Researcher: The starting design is a 73-residue minibinder against a bacterial methylated-DNA--protein-cysteine methyltransferase.

Target: MYYMTKNTPAGELLLTSDGKNVTGIHWQSFKRCPVVSPDWIEDETVFQEPLKQLDEYFQGKRRTFTFPYTFHGTDFQKRVWHALEHIPYGETSSYQKIASSIGKPHAVRAVGTAIGSNPISIAVPCHRVLRTDGGLGGYAGGLASKRLLLRTEEV

Starting design: YYEGYTEEEYRRDLSYARQAMEVLRQARPGGSEAAREAVTAFLERIAREKGEDPDEVVAYALAIMQDKFGYQQ

How does it sit?

Modeller: Mainly on its third helix. Binder Asp53 and Asp55 form salt bridges with target Lys104, and Asp67 with target Lys31 and Arg32. Between them, binder Glu56, Ala59 and Tyr60 lie against the target helix bearing Arg109 and Ala110. These structures, and every change in binding we discuss, are computed rather than measured.

Researcher: The first mutant is E52L, at a binder loop position with no lasting target contact.

Modeller: Computed binding is essentially unchanged. Leucine finds no partner either, although binder Tyr1 now rests on target Tyr95. The starting design remains the working design.

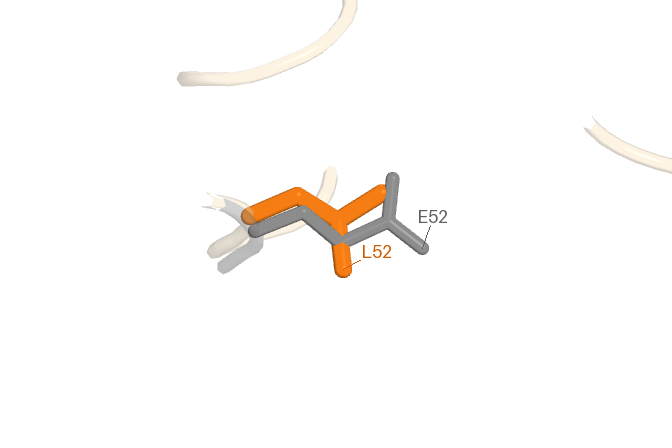
E52L, with no target residue near enough to draw; close-ups show old side chains in gray, new ones in orange and target residues in blue. Only one of the repeated predictions is pictured each time, with dashes for its possible hydrogen bonds; some don't hold up in repeat predictions, and the text doesn't count them.

Researcher: What about E9W? Glu9, in the binder's first helix, has no steady contact.

Modeller: Computed binding goes down. Tryptophan makes no steady contact either, so the contacts leave this unexplained. Losing a negative charge near target Arg109 may matter.

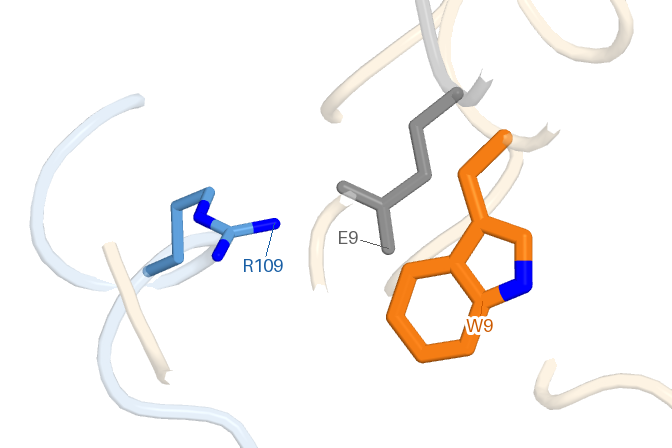
E9W with target Arg109.

Researcher: D67H replaces the aspartate that pairs with target Lys31 and Arg32.

Modeller: Computed binding falls sharply, and the binder cannot be placed reliably. Histidine is mostly neutral, so it probably cannot stand in for a carboxylate between positive side chains.

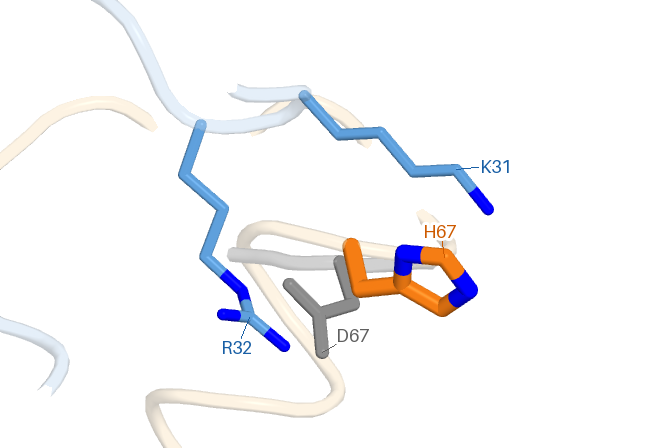
D67H with target Lys31 and Arg32.

Researcher: Take D55V with A63G. Asp55 lies against target Phe76 and pairs with Lys104, while Ala63 only grazes target Arg32 and Thr113.

Modeller: The drop in computed binding is large, with no trustworthy pose. Valine cannot form the salt bridge, and glycine tends to loosen helices. Either could be responsible.

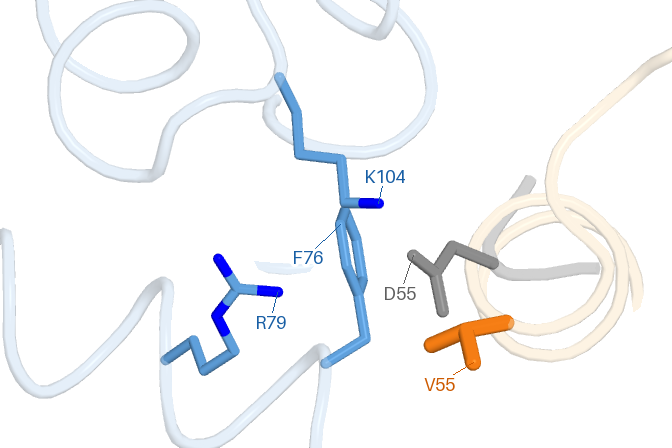
D55V with target Phe76, Arg79 and Lys104.

Researcher: And Q66E with Q72Y? Gln66 leans on and hydrogen-bonds to target Arg32, and Gln72 hydrogen-bonds to the backbone of target Val35.

Modeller: Computed binding goes down steeply, leaving the placement uncertain. Glutamate might seem to suit an arginine, but it could compete with binder Asp67, or tyrosine might crowd the target loop. This pair cannot tell us which.

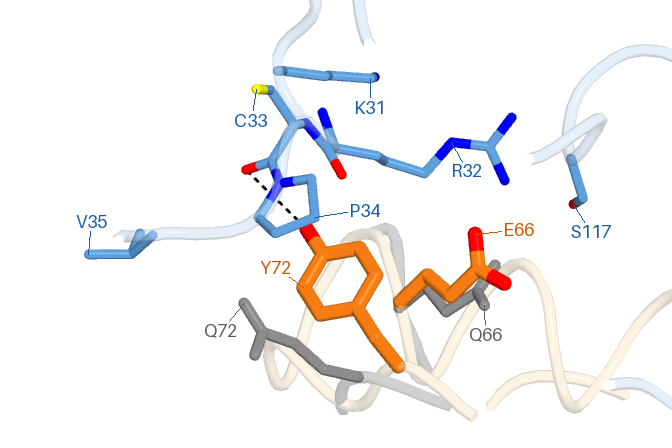
Q72Y and Q66E with target residues including Lys31, Arg32, Pro34 and Val35.

Researcher: Next are Y1H and T40N. Tyr1 brushes target Arg109, and Thr40 brushes target Thr74.

Modeller: Computed binding holds about level. His1 has no steady partner, and Asn40 still only brushes Thr74. Such marginal contacts seem to leave little to lose. Neither substitution is kept.

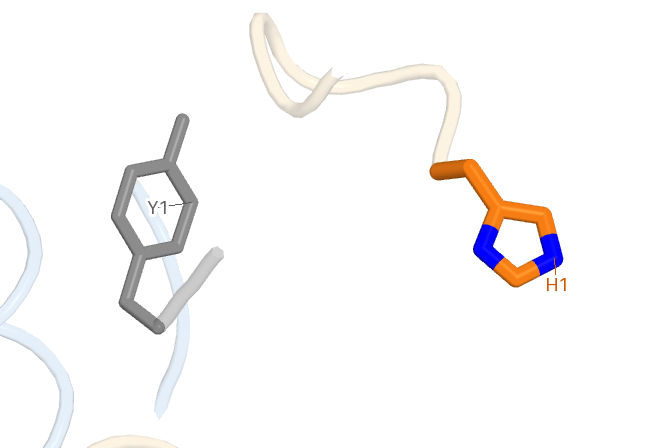
Y1H, with the old binder laid onto the new pose and no target residue near enough to draw.

Researcher: What does Q72M do alone, at the glutamine bonded to target Val35's backbone?

Modeller: It leaves computed binding about where it was. Methionine gives up the hydrogen bond and settles against target Pro34, plausibly an even trade. The working design stays.

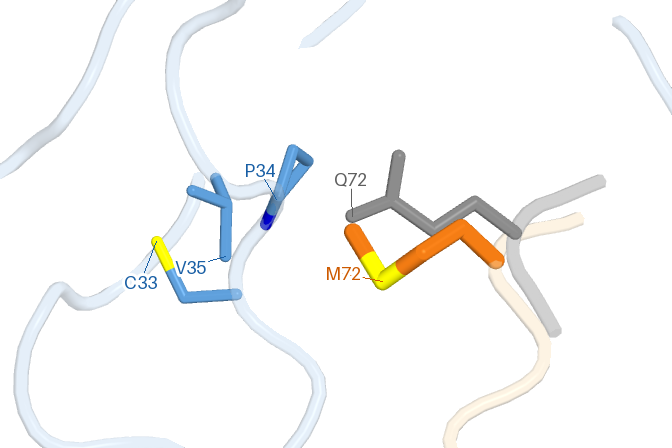
Q72M with target Cys33, Pro34 and Val35.

Researcher: Consider Y60W. Tyr60 lies on target Arg109 and Ala110 and hydrogen-bonds to the Ala110 backbone.

Modeller: Down goes computed binding, by a wide margin, and no dependable pose emerges. The larger indole ring probably cannot fit where the binder and target helices come so close.

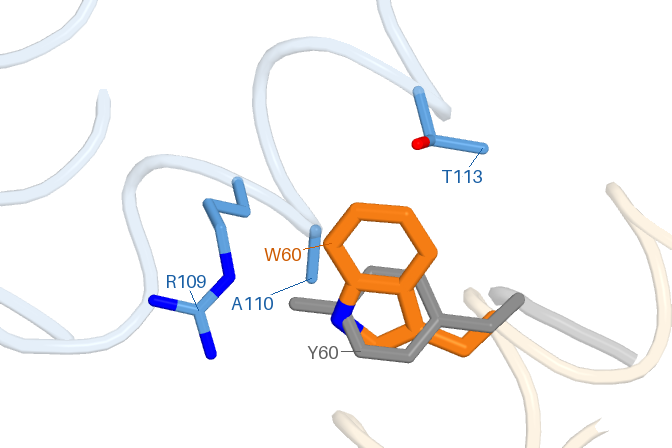
Y60W with target Arg109, Ala110 and Thr113.

Researcher: Now E9W, at the glutamate without a steady partner, joins D55A, at the aspartate touching target Phe76 and Lys104.

Modeller: Computed binding drops heavily, without a credible pose. E9W alone costs less, which suggests that removing the Asp55 carboxylate adds to the damage.

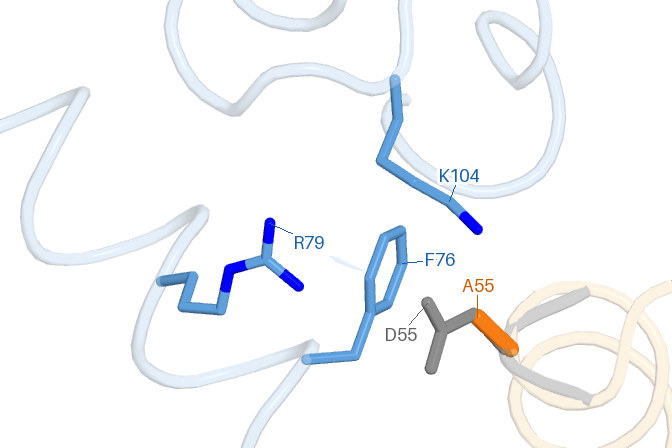
D55A laid onto the earlier design's pose, with target Phe76, Arg79 and Lys104.

Researcher: What of D55Y, Y60W and Q66S together? The old residues meet the target at Phe76 and Lys104, at Arg109 and Ala110, and at Arg32, respectively.

Modeller: There is a large fall in computed binding, and the pose is unresolved. Y60W does that by itself, so we learn little about the other substitutions.

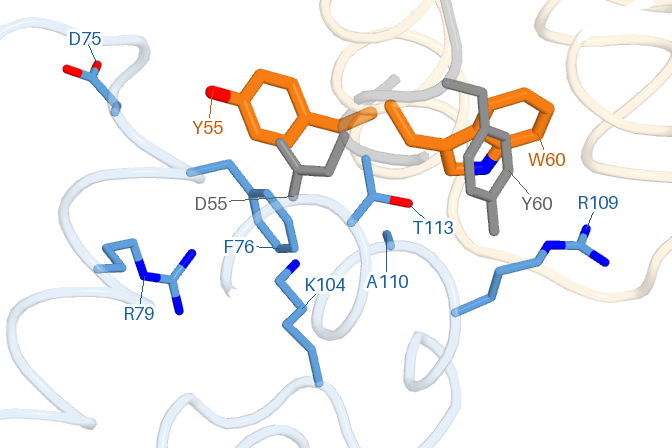
D55Y and Y60W with target residues including Phe76, Lys104, Arg109 and Ala110.

Researcher: D55S and Y60V put smaller side chains where the binder pairs with target Lys104 and covers target Arg109 and Ala110.

Modeller: Computed binding ends up far lower, again with no reliable placement. Serine lacks the charge, and valine may be too short or too poor a helix former. Their effects cannot be separated.

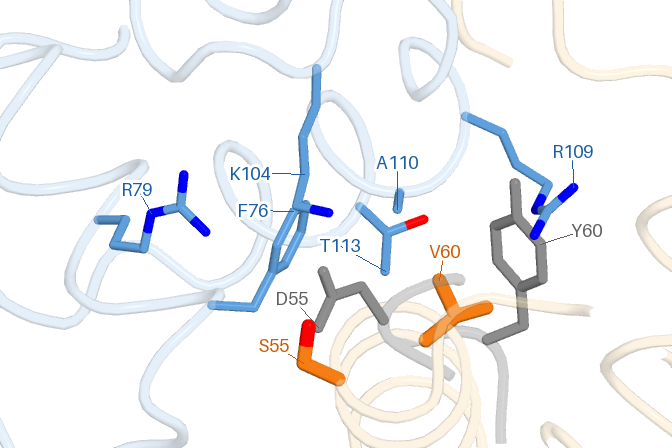
Y60V and D55S with target residues including Phe76, Lys104, Arg109 and Ala110.

Researcher: How about Y60L with A63V? Tyr60 has its packing and its hydrogen bond at target Ala110, and Ala63 hardly reaches target Arg32 and Thr113.

Modeller: Computed binding goes up, and this becomes the working design. Leu60 still covers Arg109 and Ala110, without the hydrogen bond, and Val63 sits against Thr113. Binder Tyr1 also reaches target Thr113, the backbone of binder Gly4 bonds to target Arg109, and binder Ala59 meets target Phe76. Medium-sized nonpolar side chains probably let the surfaces fit more closely, though the credit belongs to the pair.

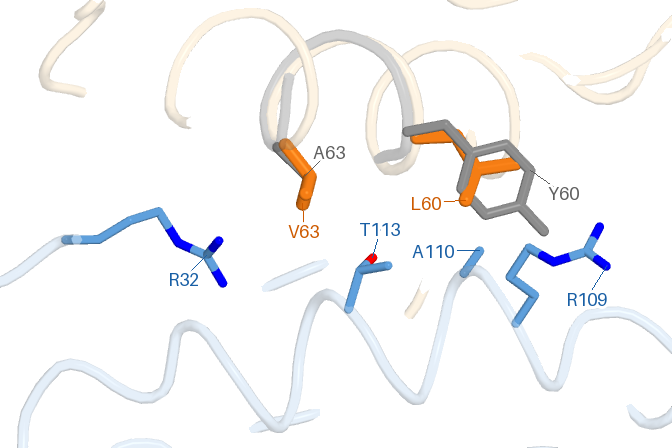
Y60L and A63V with target Arg32, Arg109, Ala110 and Thr113.

Researcher: On that design, what do E9V and D67N do? Glu9 now forms a salt bridge with target Arg109, and Asp67 still pairs with target Lys31 and Arg32.

Modeller: They bring computed binding down. Val9 scarcely touches Arg109, Asn67 has no steady partner, and the binder shifts. Its Asp53 moves from target Lys104 to His106, and its Tyr1 leaves target Gly112 and Thr113. Both substitutions remove negative charges, which likely help position the binder.

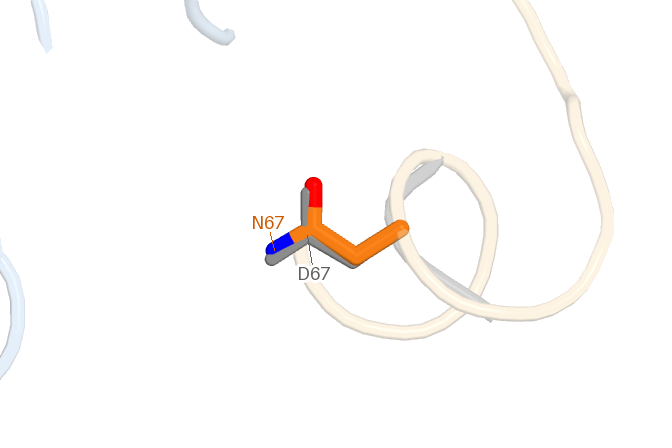
D67N, with the old binder laid onto the new pose and no target residue near enough to draw.

Researcher: G30Q and S32R alter the end of the binder's first helix and the start of its second. Neither old residue holds a target contact.

Modeller: Computed binding declines. The new residues have no steady contacts either, yet binder Gln66 loses its hydrogen bond to target Arg32. The cause is unclear, though replacing glycine might strain the turn between the helices.

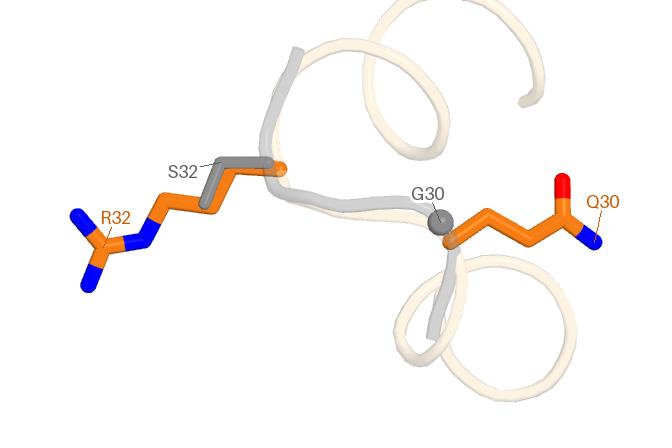
G30Q and S32R, with no target residue near enough to draw.

Researcher: Take Y1F, D13S and A61S. Tyr1 rests on target Gly112, Thr113 and Gly116, while Asp13 and Ala61 have no lasting contacts.

Modeller: Computed binding rises, and all three are carried forward. Phe1 lies on Gly116 and makes a backbone hydrogen bond with Thr113, while the serines have no steady partners. Binder Glu56 gains a salt bridge with target Arg109 and a bond to the Ala110 backbone, and binder Ala59 reaches target Thr113. Salt bridges from binder Asp53 to target Lys104 and binder Asp55 to target Arg79 disappear. A small resettling may explain the gain, but no substitution is isolated.

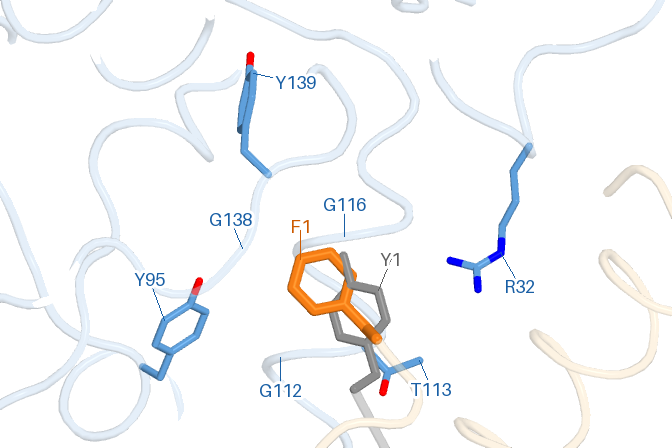
Y1F with target residues including Gly112, Thr113 and Gly116.

Researcher: And T40V? Thr40, in the second helix, now sits against target Thr74.

Modeller: Computed binding goes up, so Val40 joins the working design. It keeps that contact, and binder Arg36 also meets Thr74, although binder Gln72 lets go of target Pro34 and Val35. Valine has threonine's shape with a methyl in place of the hydroxyl, which probably makes the contact easier to bury.

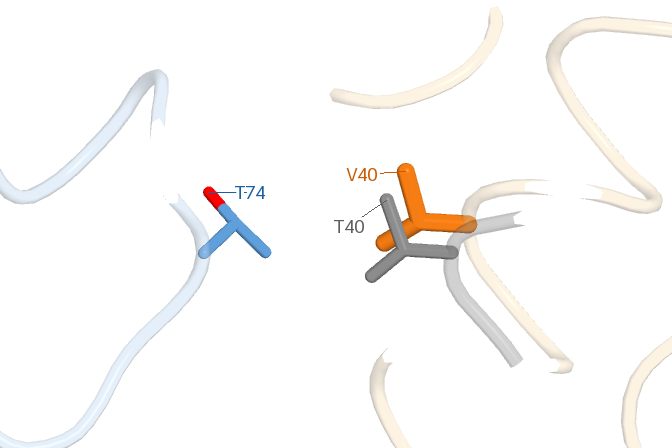
T40V with target Thr74.

Researcher: Next come F1H and E56D. Phe1 now just skims target Arg32 and Thr113. Glu56 lies on target Ala107, Arg109 and Ala110, bonds to the backbone of the latter two, and pairs with Arg109's charge.

Modeller: Up goes computed binding, and both are kept. His1 has no steady contact, Asp56 retains only the Arg109 salt bridge, and binder Gln66 stops leaning on target Arg32. These losses don't explain the gain. The shorter acid may hold the charge pair with less flexibility, but His1 could also contribute.

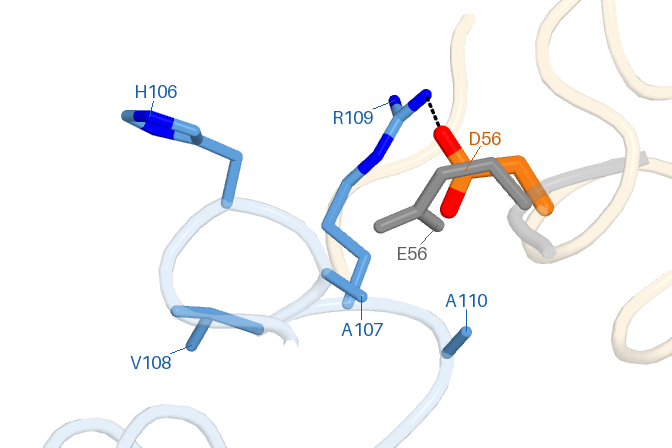
E56D with target residues including Ala107, Arg109 and Ala110.

Researcher: What about E9D with A59R? Glu9 pairs with target Arg109, and Ala59 nestles against target Ala110 and Thr113.

Modeller: Computed binding plunges, and no pose can be trusted. Arginine is probably too large for alanine's snug site, and aspartate may fall short of Arg109. Either or both could matter.

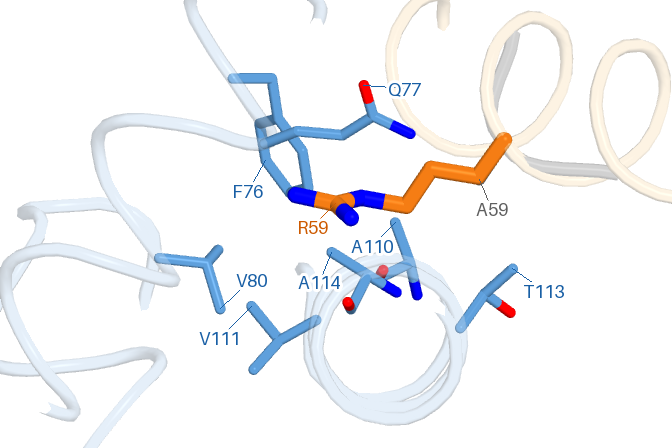
A59R laid onto the earlier design's pose, with target residues including Phe76, Ala110 and Thr113.

Researcher: Consider E9L, R36K and Q73M. Glu9 has its salt bridge to target Arg109, Arg36 lies on target Gly73 and Thr74, and Gln73 hydrogen-bonds to target Gln77.

Modeller: Computed binding goes down a long way, with the placement in doubt. Leucine cannot make the salt bridge, methionine is a poor hydrogen-bond partner, and lysine lacks arginine's flat packing surface. The loss may be cumulative.

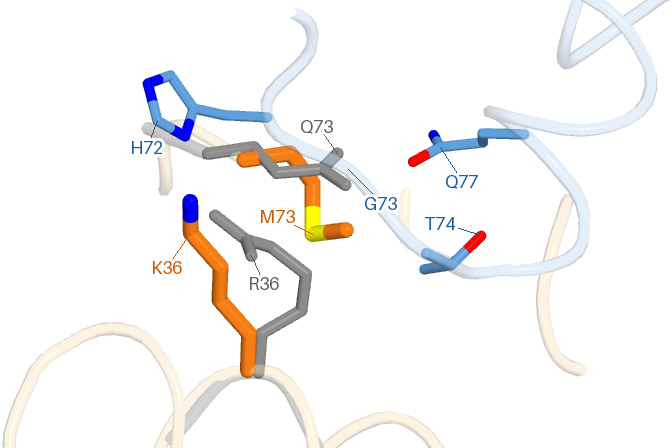
Q73M and R36K laid onto the earlier design's pose, with target His72, Gly73, Thr74 and Gln77.

Researcher: Which design comes out best overall?

Modeller: The working design carrying Y1H, D13S, T40V, E56D, Y60L, A61S and A63V. Its computed binding is far above the start's, and its interface is predicted with confidence.

Final design: HYEGYTEEEYRRSLSYARQAMEVLRQARPGGSEAAREAVVAFLERIAREKGEDPDDVVALSLVIMQDKFGYQQ

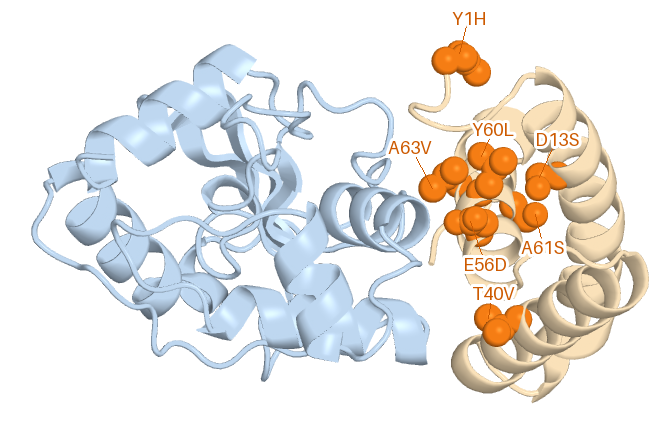
The final complex, with the target pale blue, the binder pale orange and side chains differing from the start as orange spheres.

Researcher: So what does this target want from a binder?

Modeller: The predictions favor acidic side chains around a compact nonpolar center. Binder Asp67 pairs with target Lys31 and Arg32, Asp55 with target Lys104, and Glu9 and Asp56 with target Arg109. Every mutant replacing Glu9, Asp55 or Asp67 lowers computed binding, although Asp55 never changes alone.

In the center, they favor a small binder Ala59 against target Ala110 and Thr113, and Leu60 together with Val63. Val63 packs against target Arg32 and Thr113, whereas Leu60 has no listed contact in the final pose. Toward the edges, binder Val40 and Arg36 cover target Thr74, binder Gln73 bonds to target Gln77, and binder Gly4 and Tyr5 hold target Arg109.

They argue against neutralizing those acids, against tryptophan at binder position 60 and, less certainly, against a bulky side chain at 59.